# Minibinder variants against a bacterial DUF2384 domain-containing protein

The target was a bacterial DUF2384 domain-containing protein.

Target sequence: MASDWETLQTKLSERFGGDMDYDTMLFMIGLNELGKPFRKYKKDEKLEVMHVAICTLLEPFGFYEFMGKDEEGWPHWNLKENLPHLDPKQQNKLIIDAMIDYFKKGEFI

Starting binder: NNETIPEQLESGLAFFREAEREDPGVDFSAAELEAIVAEAKKTGDEKDALMKLIYEFKEYRKKNN

Co-folded model of the target and the binder:
């Protein structure tokens, strides 16, 4: 049977018309959270969009505290370090699980 | 300072109309995207249409950055 991740990727690919890999899904979440997604982004702003997504996804788990948006509409978080450290594999799994929840709560699947 | 969903949809359509005008060789049709948005407004699926535009925007940037 397909994993929950593979099922999500398949459903999103069918619904939105193309390949929905990890980076694509993360970037789309970041654009969605920015509130003004249709503008020209610089190359290094792509990484900042993905950071918005990661902070958004991990905030409910206590890793980040939302601090508000600046004049350009960029959200900012402070990293909270009162939780156990996750190795990269554990962090990646947590992000994957959070993405599944994000798209379910948004009713895209 | 965020736009509402209807404002974001209009901003997206405006972006794609201009992109198509500047480069007729793009992989999308602004008219088809407008039809998708128009249908979503009738069915109350504006959030879904916004995500479809966001996906198309990501594809555009991938090819044009």
């Amino acid at each position: 049977m397909a994993s929950d991740w593979e099922t999500l990727q398949t459903k999103l690919s069918e619904r939105f018309g193309g390949d929905m890999d990890y980076d694509t899904m993360l970037f789309m979440i970041g654009l969605n959270e920015l509130g003004k997604p249709f503008r020209k982004y610089k190359k290094d702003e792509k990484l900042e969009v993905m950071h918005v997504a990661i902070c958004t996804l991990l905030e409910p788990f206590g890793f980040y505290e939302f601090m508000g948006k600046d004049e350009e509409g960029w959200p900012h978080w402070n990293l909270k370090e009162n939780l156990p450290h996750l190795d990269p594999k554990q962090q990646n799994k947590l992000i994957i699980d959070a993405m599944i929840d994000y798209f379910k709560k948004g009713e895209f699947i | 300072n965020n736009e509402t969903i209807p404002e974001q949809l209009e901003s997206g359509l405006a972006f794609f109309r201009e992109a198509e005008r500047e480069d007729p060789g793009v992989d999308f049709s602004a008219a088809e995207l407008e039809a998708i948005v128009a249908e979503a407004k009738k069915t109350g699926d504006e959030k879904d249409a916004l995500m479809k535009l966001i996906y198309e925007f990501k594809e555009y940037r991938k090819k044009n950055n």

All structures and shifts in binding described here were predicted, not measured.

## 1. Y55S

If tested, Y55S was expected to come out far behind the starting design, the current lead. Tyr55, on binder helix 3, had packed against target Phe16, Gly18, Met20, Thr24 and Met28 and hydrogen-bonded to the backbone of Asp19. With serine, the binder could not be placed reliably. Such a short, polar side chain probably left this largely nonpolar patch uncovered.

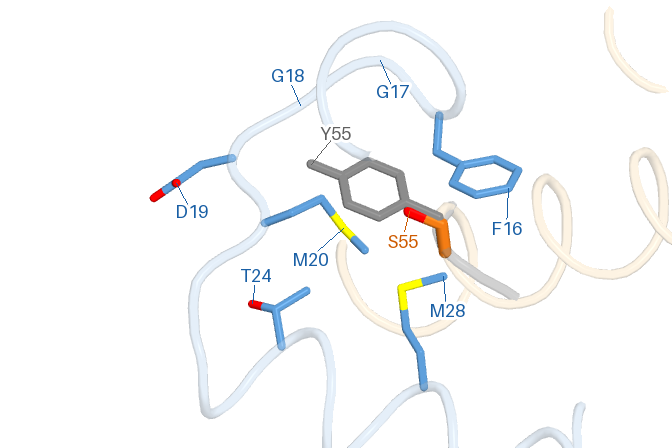
Y55S laid onto the earlier design's pose, with the old side chain gray, the new one orange and target residues, including Phe16, Met20 and Met28, blue. Only one of the repeated predictions is pictured each time, with dashes for its possible hydrogen bonds; the discussion ignores those that don't recur across predictions.

## 2. I54Q

In the I54Q variant, predicted recognition of the target was poorer than in the current lead. Ile54, on binder helix 3, had sat among target Met28, Leu31, Asn32, Pro37 and Phe38, of which glutamine kept only Leu31. Binder Met51 also lost target Asn32. New contacts from binder Phe15 to target Arg39 and binder Phe57 to target Phe27 did not compensate. A polar amide seemed a poor substitute for branched hydrocarbon here.

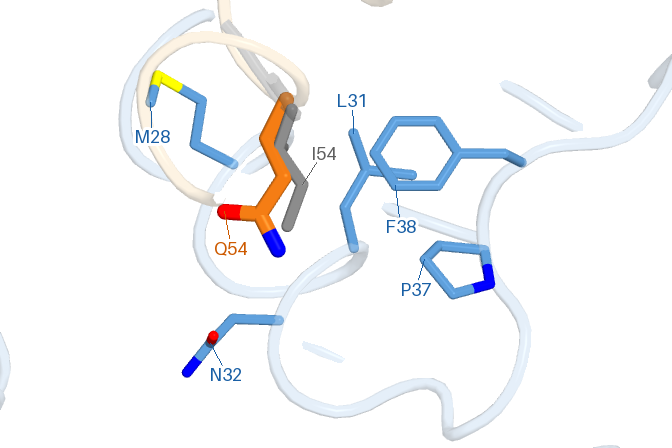
I54Q among target Met28, Leu31, Asn32, Pro37 and Phe38.

## 3. L53I

L53I was predicted to make the binder engage the target far worse than the current lead. Leu53, on binder helix 3, had rested against target Phe38, and the variant gave no dependable pose. Isoleucine is just as hydrophobic but branches closer to the backbone, so the cost may have come from its shape, either within the helix or against the target ring.

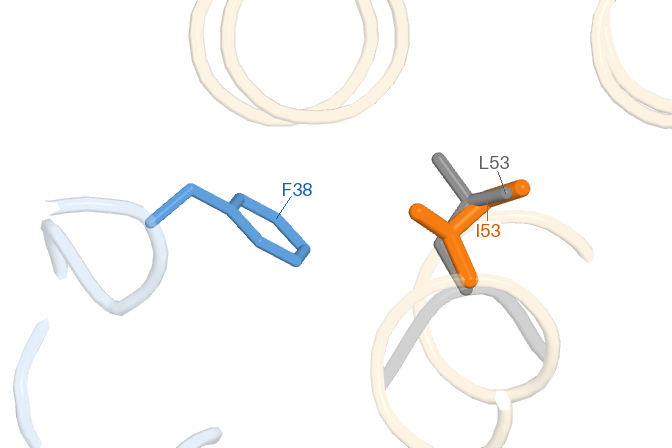
L53I beside target Phe38.

## 4. N2Y+M51I

Modelling N2Y+M51I suggested far poorer binding than the current lead's. Asn2, in the binder's N-terminal loop, had touched target Gly35 and hydrogen-bonded to Lys69. Met51, on binder helix 3, had reached target Phe16, Met28, Asn32 and Phe108. The changes replaced a small amide with a ring and a flexible chain with a branched one. No trustworthy complex emerged, and this variant alone could not separate their effects.

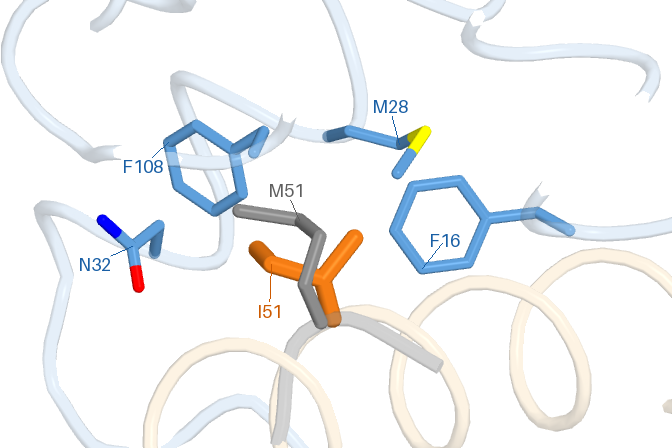
M51I with target Phe16, Met28, Asn32 and Phe108.

## 5. L53E+I54M

The computed grip of the L53E+I54M variant loosened greatly relative to the current lead, and its placement was uncertain. Both original binder residues had contacted target Phe38, with Ile54 also meeting target Met28, Leu31, Asn32 and Pro37. Glutamate put a charge at a nonpolar contact, while methionine exchanged a compact side chain for a longer, floppier one. Either or both could have been responsible.

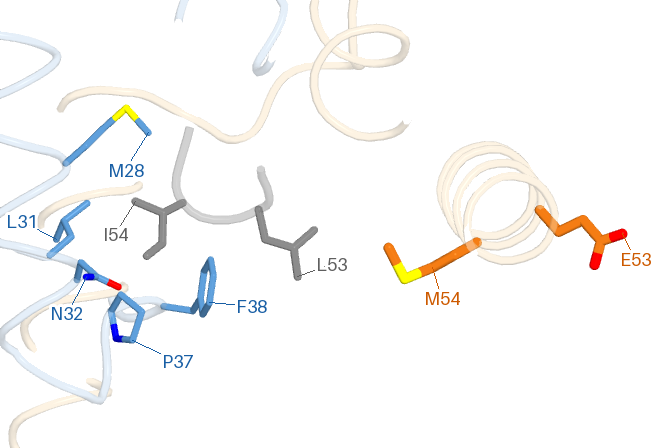
L53E+I54M laid onto the earlier pose, with target Met28, Leu31, Asn32, Pro37 and Phe38.

## 6. Y55M

Y55M was expected to finish behind the current lead in a test. Methionine kept the packing against target Gly18, Met20, Thr24 and Met28 but lost Phe16 and the hydrogen bond to the Asp19 backbone. Elsewhere, binder Asp48 gained target Phe16 and binder Ile54 lost target Met28. The penalty was milder than with serine, suggesting that nonpolar bulk did part of tyrosine's job without matching the ring's coverage.

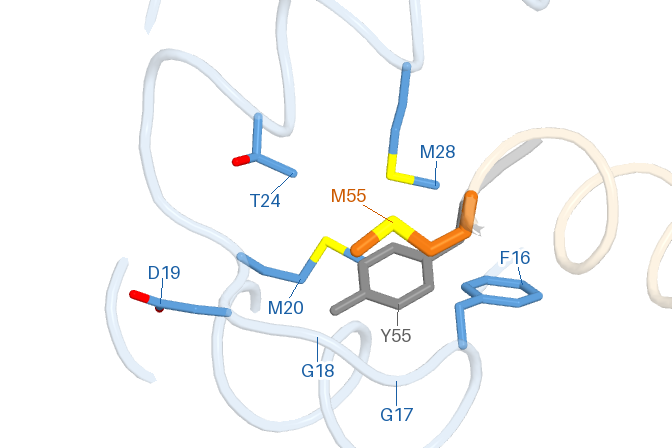
Y55M with target residues including Phe16, Asp19, Met20, Thr24 and Met28.

## 7. G12I

In the G12I variant, modelled recognition fell far below that of the current lead. Gly12, on binder helix 1, had only grazed target Phe38, and with isoleucine no convincing bound arrangement was found. Glycine's lack of a side chain may have been what mattered, since a bulky replacement could crowd the target ring or the binder's own helices.

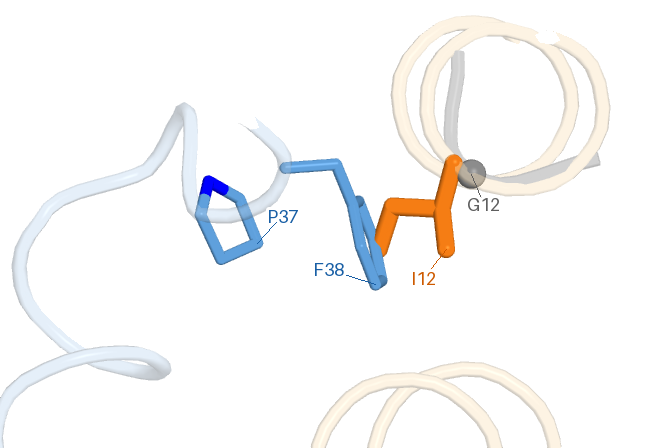
G12I laid onto the earlier pose, beside target Pro37 and Phe38.

## 8. M51H

The prediction for M51H was that it made the binder hold the target far worse than the current lead. Binder Met51 had fitted among target Phe16, Met28, Asn32 and Phe108, whereas the histidine variant had no reliable pose. A rigid, polar ring was probably ill suited to a site lined mostly by aromatic and sulfur-containing side chains.

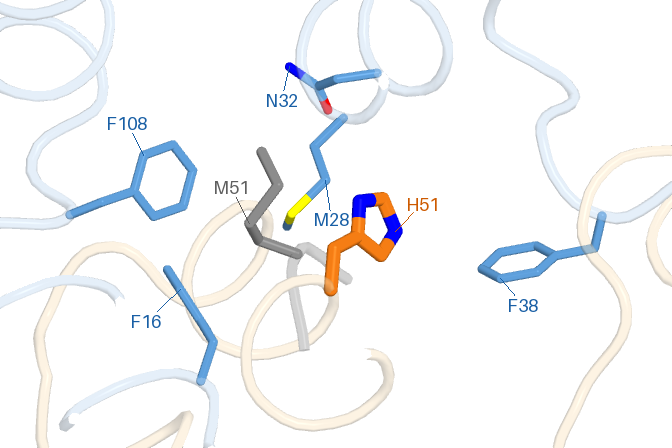
M51H laid onto the earlier pose, with target Phe16, Met28, Asn32, Phe38 and Phe108.

## 9. M51I

Evaluating M51I alone pointed to far poorer predicted binding than the current lead's, again without a well-defined complex. This change was therefore sufficient for a loss like that of N2Y+M51I, although the effect of N2Y remained unknown. Isoleucine preserved hydrophobicity, so reaching target Phe16, Met28 and Phe108 apparently also depended on methionine's length and flexibility.

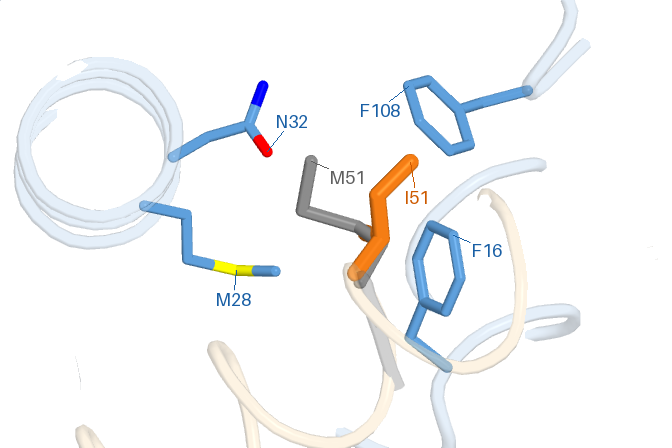
M51I laid onto the earlier pose, with target Phe16, Met28, Asn32 and Phe108.

## 10. M51A

The predicted grip of the M51A variant was far looser than the current lead's, and its position on the target was unresolved. Alanine favors helices and is unlikely to clash, so the simplest inference was that it left the space between target Phe16, Met28 and Phe108 empty. The starting design remained the current lead.

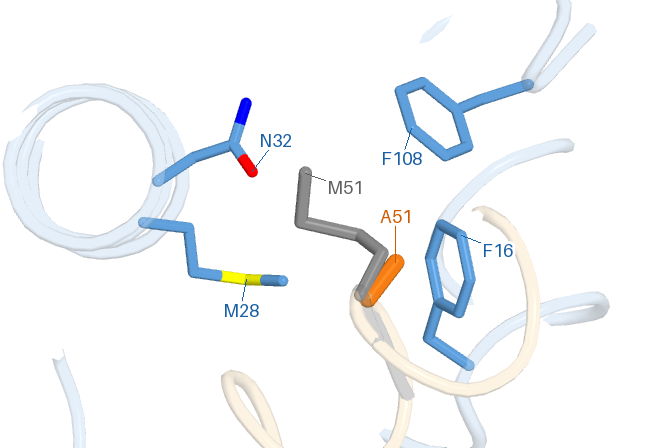
M51A laid onto the earlier pose, amid target Phe16, Met28, Asn32 and Phe108.

## 11. R61V

If tested, R61V was expected to come out ahead of the current lead. Arg61, late in binder helix 3, had leaned on target Tyr41 and hydrogen-bonded to its backbone. Valine instead met target Phe27 and Lys46. Binder Phe15 also gained target Phe38 and Arg39, and binder Asn65 formed a hydrogen bond to target Lys46. A nonpolar side chain plausibly suited the phenyl ring and the lysine's hydrocarbon stem, while removing a positive charge near that lysine. R61V was carried forward.

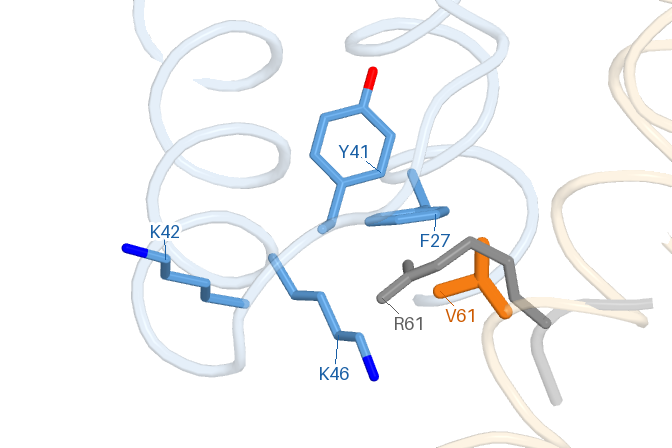
R61V with target Phe27, Tyr41, Lys42 and Lys46.

## 12. N2W

In the N2W variant, predicted recognition was intact, about level with the current lead. Tryptophan in the binder's N-terminal loop kept the contact with target Gly35 and replaced the hydrogen bond to Lys69 with packing. Binder Met51 lost target Met28. This loop position seemed to have room for a large ring without profiting from it, and the change was not kept.

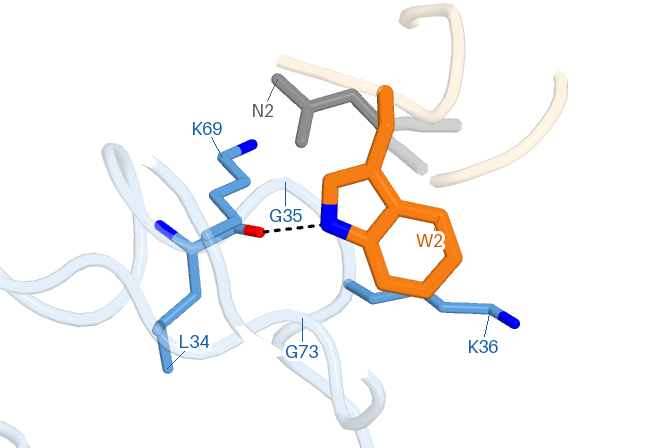
N2W with target Leu34, Gly35, Lys36, Lys69 and Gly73.

## 13. F57P

F57P was computed to make binding far worse than in the current lead. Phe57, on binder helix 3, had spanned target Leu31, Phe38, Arg39 and Tyr41, and the proline variant could not be positioned with confidence. Proline lacks both the aromatic surface and the backbone amide hydrogen that a helix uses, so it may have disturbed neighboring interface residues too.

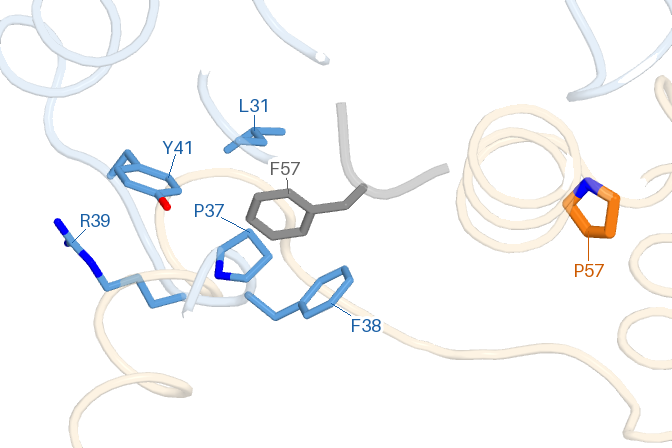
F57P laid onto the earlier pose, with target Leu31, Pro37, Phe38, Arg39 and Tyr41.

## 14. K52Y

Modelling K52Y suggested binding essentially unchanged from the current lead. Lys52, on binder helix 3, had lain against target Phe16, which tyrosine only brushed. Binder Tyr55 also lost its hydrogen bond to the target Asp19 backbone. Neither interaction appeared decisive in this setting, and the added ring found no close packing on the target. Lys52 was retained in the binder.

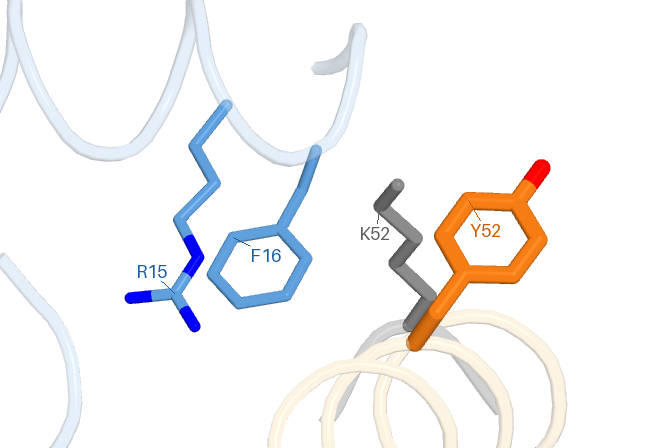
K52Y beside target Arg15 and Phe16.

## 15. K47I+Y55F

The modelled grip of the K47I+Y55F variant loosened sharply compared with the current lead, leaving no credible pose. Lys47, on binder helix 3, had hydrogen-bonded to the target Gly106 backbone and touched Phe108. Binder Tyr55 had covered target Gly18, Met20, Thr24 and Met28 and bonded to the Asp19 backbone. Both changes removed a polar group, but neither was tried alone. K52Y had shed the Asp19 bond at no evident cost, so its loss was unlikely to be the whole explanation.

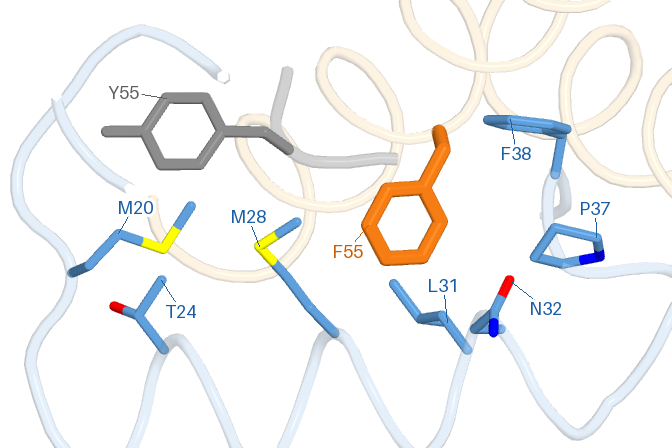
Y55F laid onto the earlier pose, with target residues including Met20, Thr24 and Met28.

## 16. E59K+V61L

E59K+V61L was expected to finish ahead of the current lead in a test. On binder helix 3, position 59 made no persistent target contact as either glutamate or lysine, and Leu61 met the same target Phe27 and Lys46 as valine had. Binder Asn2 lost its hydrogen bond to target Lys69. These contacts did not explain the gain. Leucine's longer reach and greater helix preference might have helped, as might the charge reversal. Both changes entered the current lead.

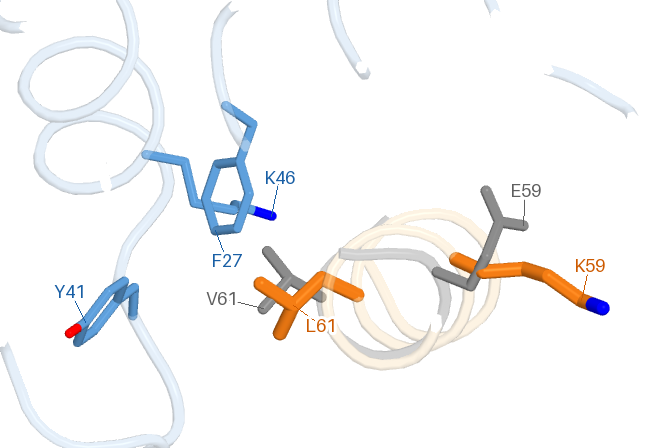
E59K+V61L with target Phe27, Tyr41 and Lys46.

## 17. E3L

In the E3L variant, predicted recognition was better than in the current lead. Glu3, in the binder's N-terminal loop, had made a backbone-to-backbone hydrogen bond with target Gly35 and touched Pro37. Leucine kept both and added packing against target Gly35, while binder Gln8 gained a hydrogen bond to the target Leu31 backbone. A nonpolar side chain probably lay more comfortably than a carboxylate on this stretch of target loop. E3L was carried forward.

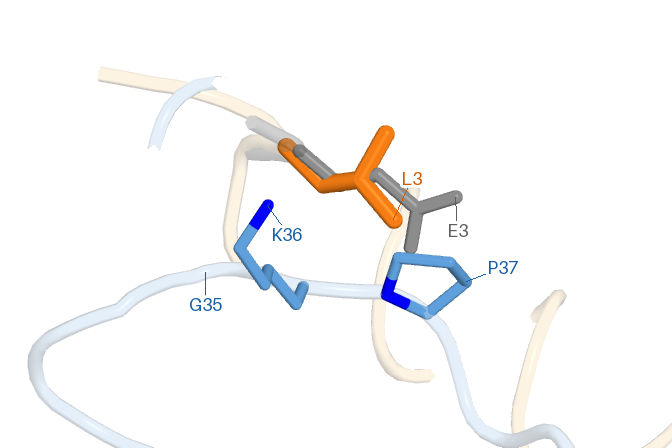
E3L with target Gly35, Lys36 and Pro37.

## 18. F57Y

F57Y was predicted to make the binder engage the target worse than the current lead. Tyrosine kept target Phe27, Leu31, Phe38 and Tyr41 and exchanged packing against Arg39 for a hydrogen bond to its backbone. However, binder Phe16, Lys52 and Leu61 lost target Phe38, Phe16 and Phe27, respectively. Accommodating the hydroxyl may have shifted the binder enough to cost more than the bond returned. The change was dropped.

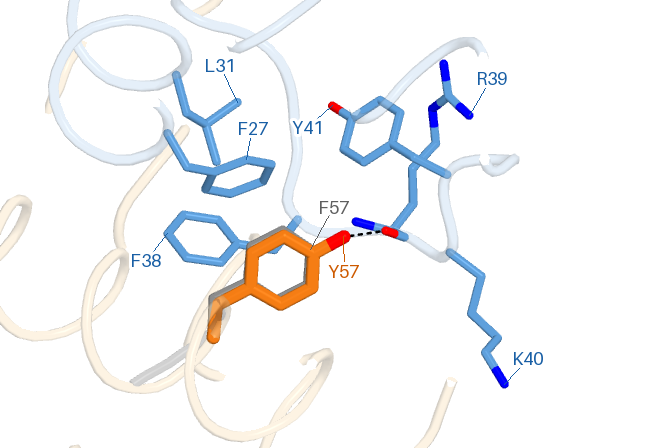
F57Y with target Phe27, Leu31, Phe38, Arg39, Lys40 and Tyr41.

## The final design and what the predictions favored

The best design carried E3L+E59K+R61L relative to the start and was predicted to bind far better, with a confidently modelled interface.

Final binder: NNLTIPEQLESGLAFFREAEREDPGVDFSAAELEAIVAEAKKTGDEKDALMKLIYEFKKYLKKNN

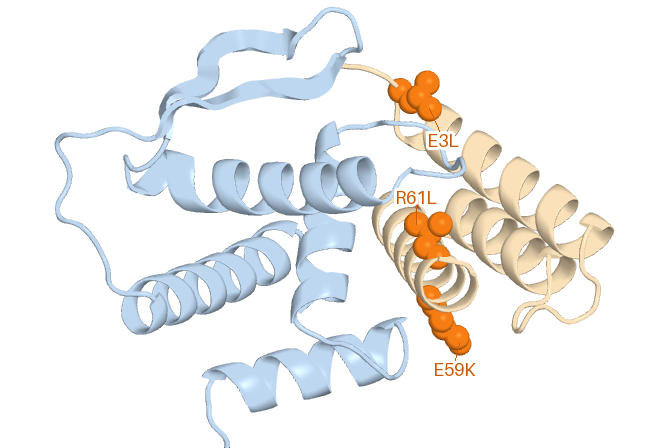
The whole final complex, with the target pale blue, the binder pale orange and side chains that differ from the start as orange spheres.

The predictions favored a closely fitted nonpolar face on binder helix 3. Long, flexible Met51 reached target Phe16, Met28 and Phe108, while branched Ile54 sat against target Met28, Leu31 and Phe38. Binder Tyr55 spread its ring over the patch around target Met20 and Thr24, and binder Phe57 bridged target Phe27, Leu31, Phe38 and Tyr41. Target Phe38 was also surrounded by binder Phe15, Phe16, Leu50 and Leu53, with Gly12 apparently leaving room nearby.

Toward the edges, the predictions favored leucine at binder position 3 and an aliphatic residue over arginine at 61, with leucine there assessed only alongside Lys59. Binder Asp48 and Lys62 formed salt bridges to target Arg15 and Asp21, respectively, though neither was varied. Binder positions 2 and 52 each tolerated an aromatic residue without benefit.

The predictions argued against shrinking binder positions 51 or 55, adding polarity at 51, 54 or 57, adding bulk at 12, or placing proline at 57. Even the conservative M51I and L53I fared far worse, suggesting that this target asked for a particular side-chain shape as well as hydrophobicity.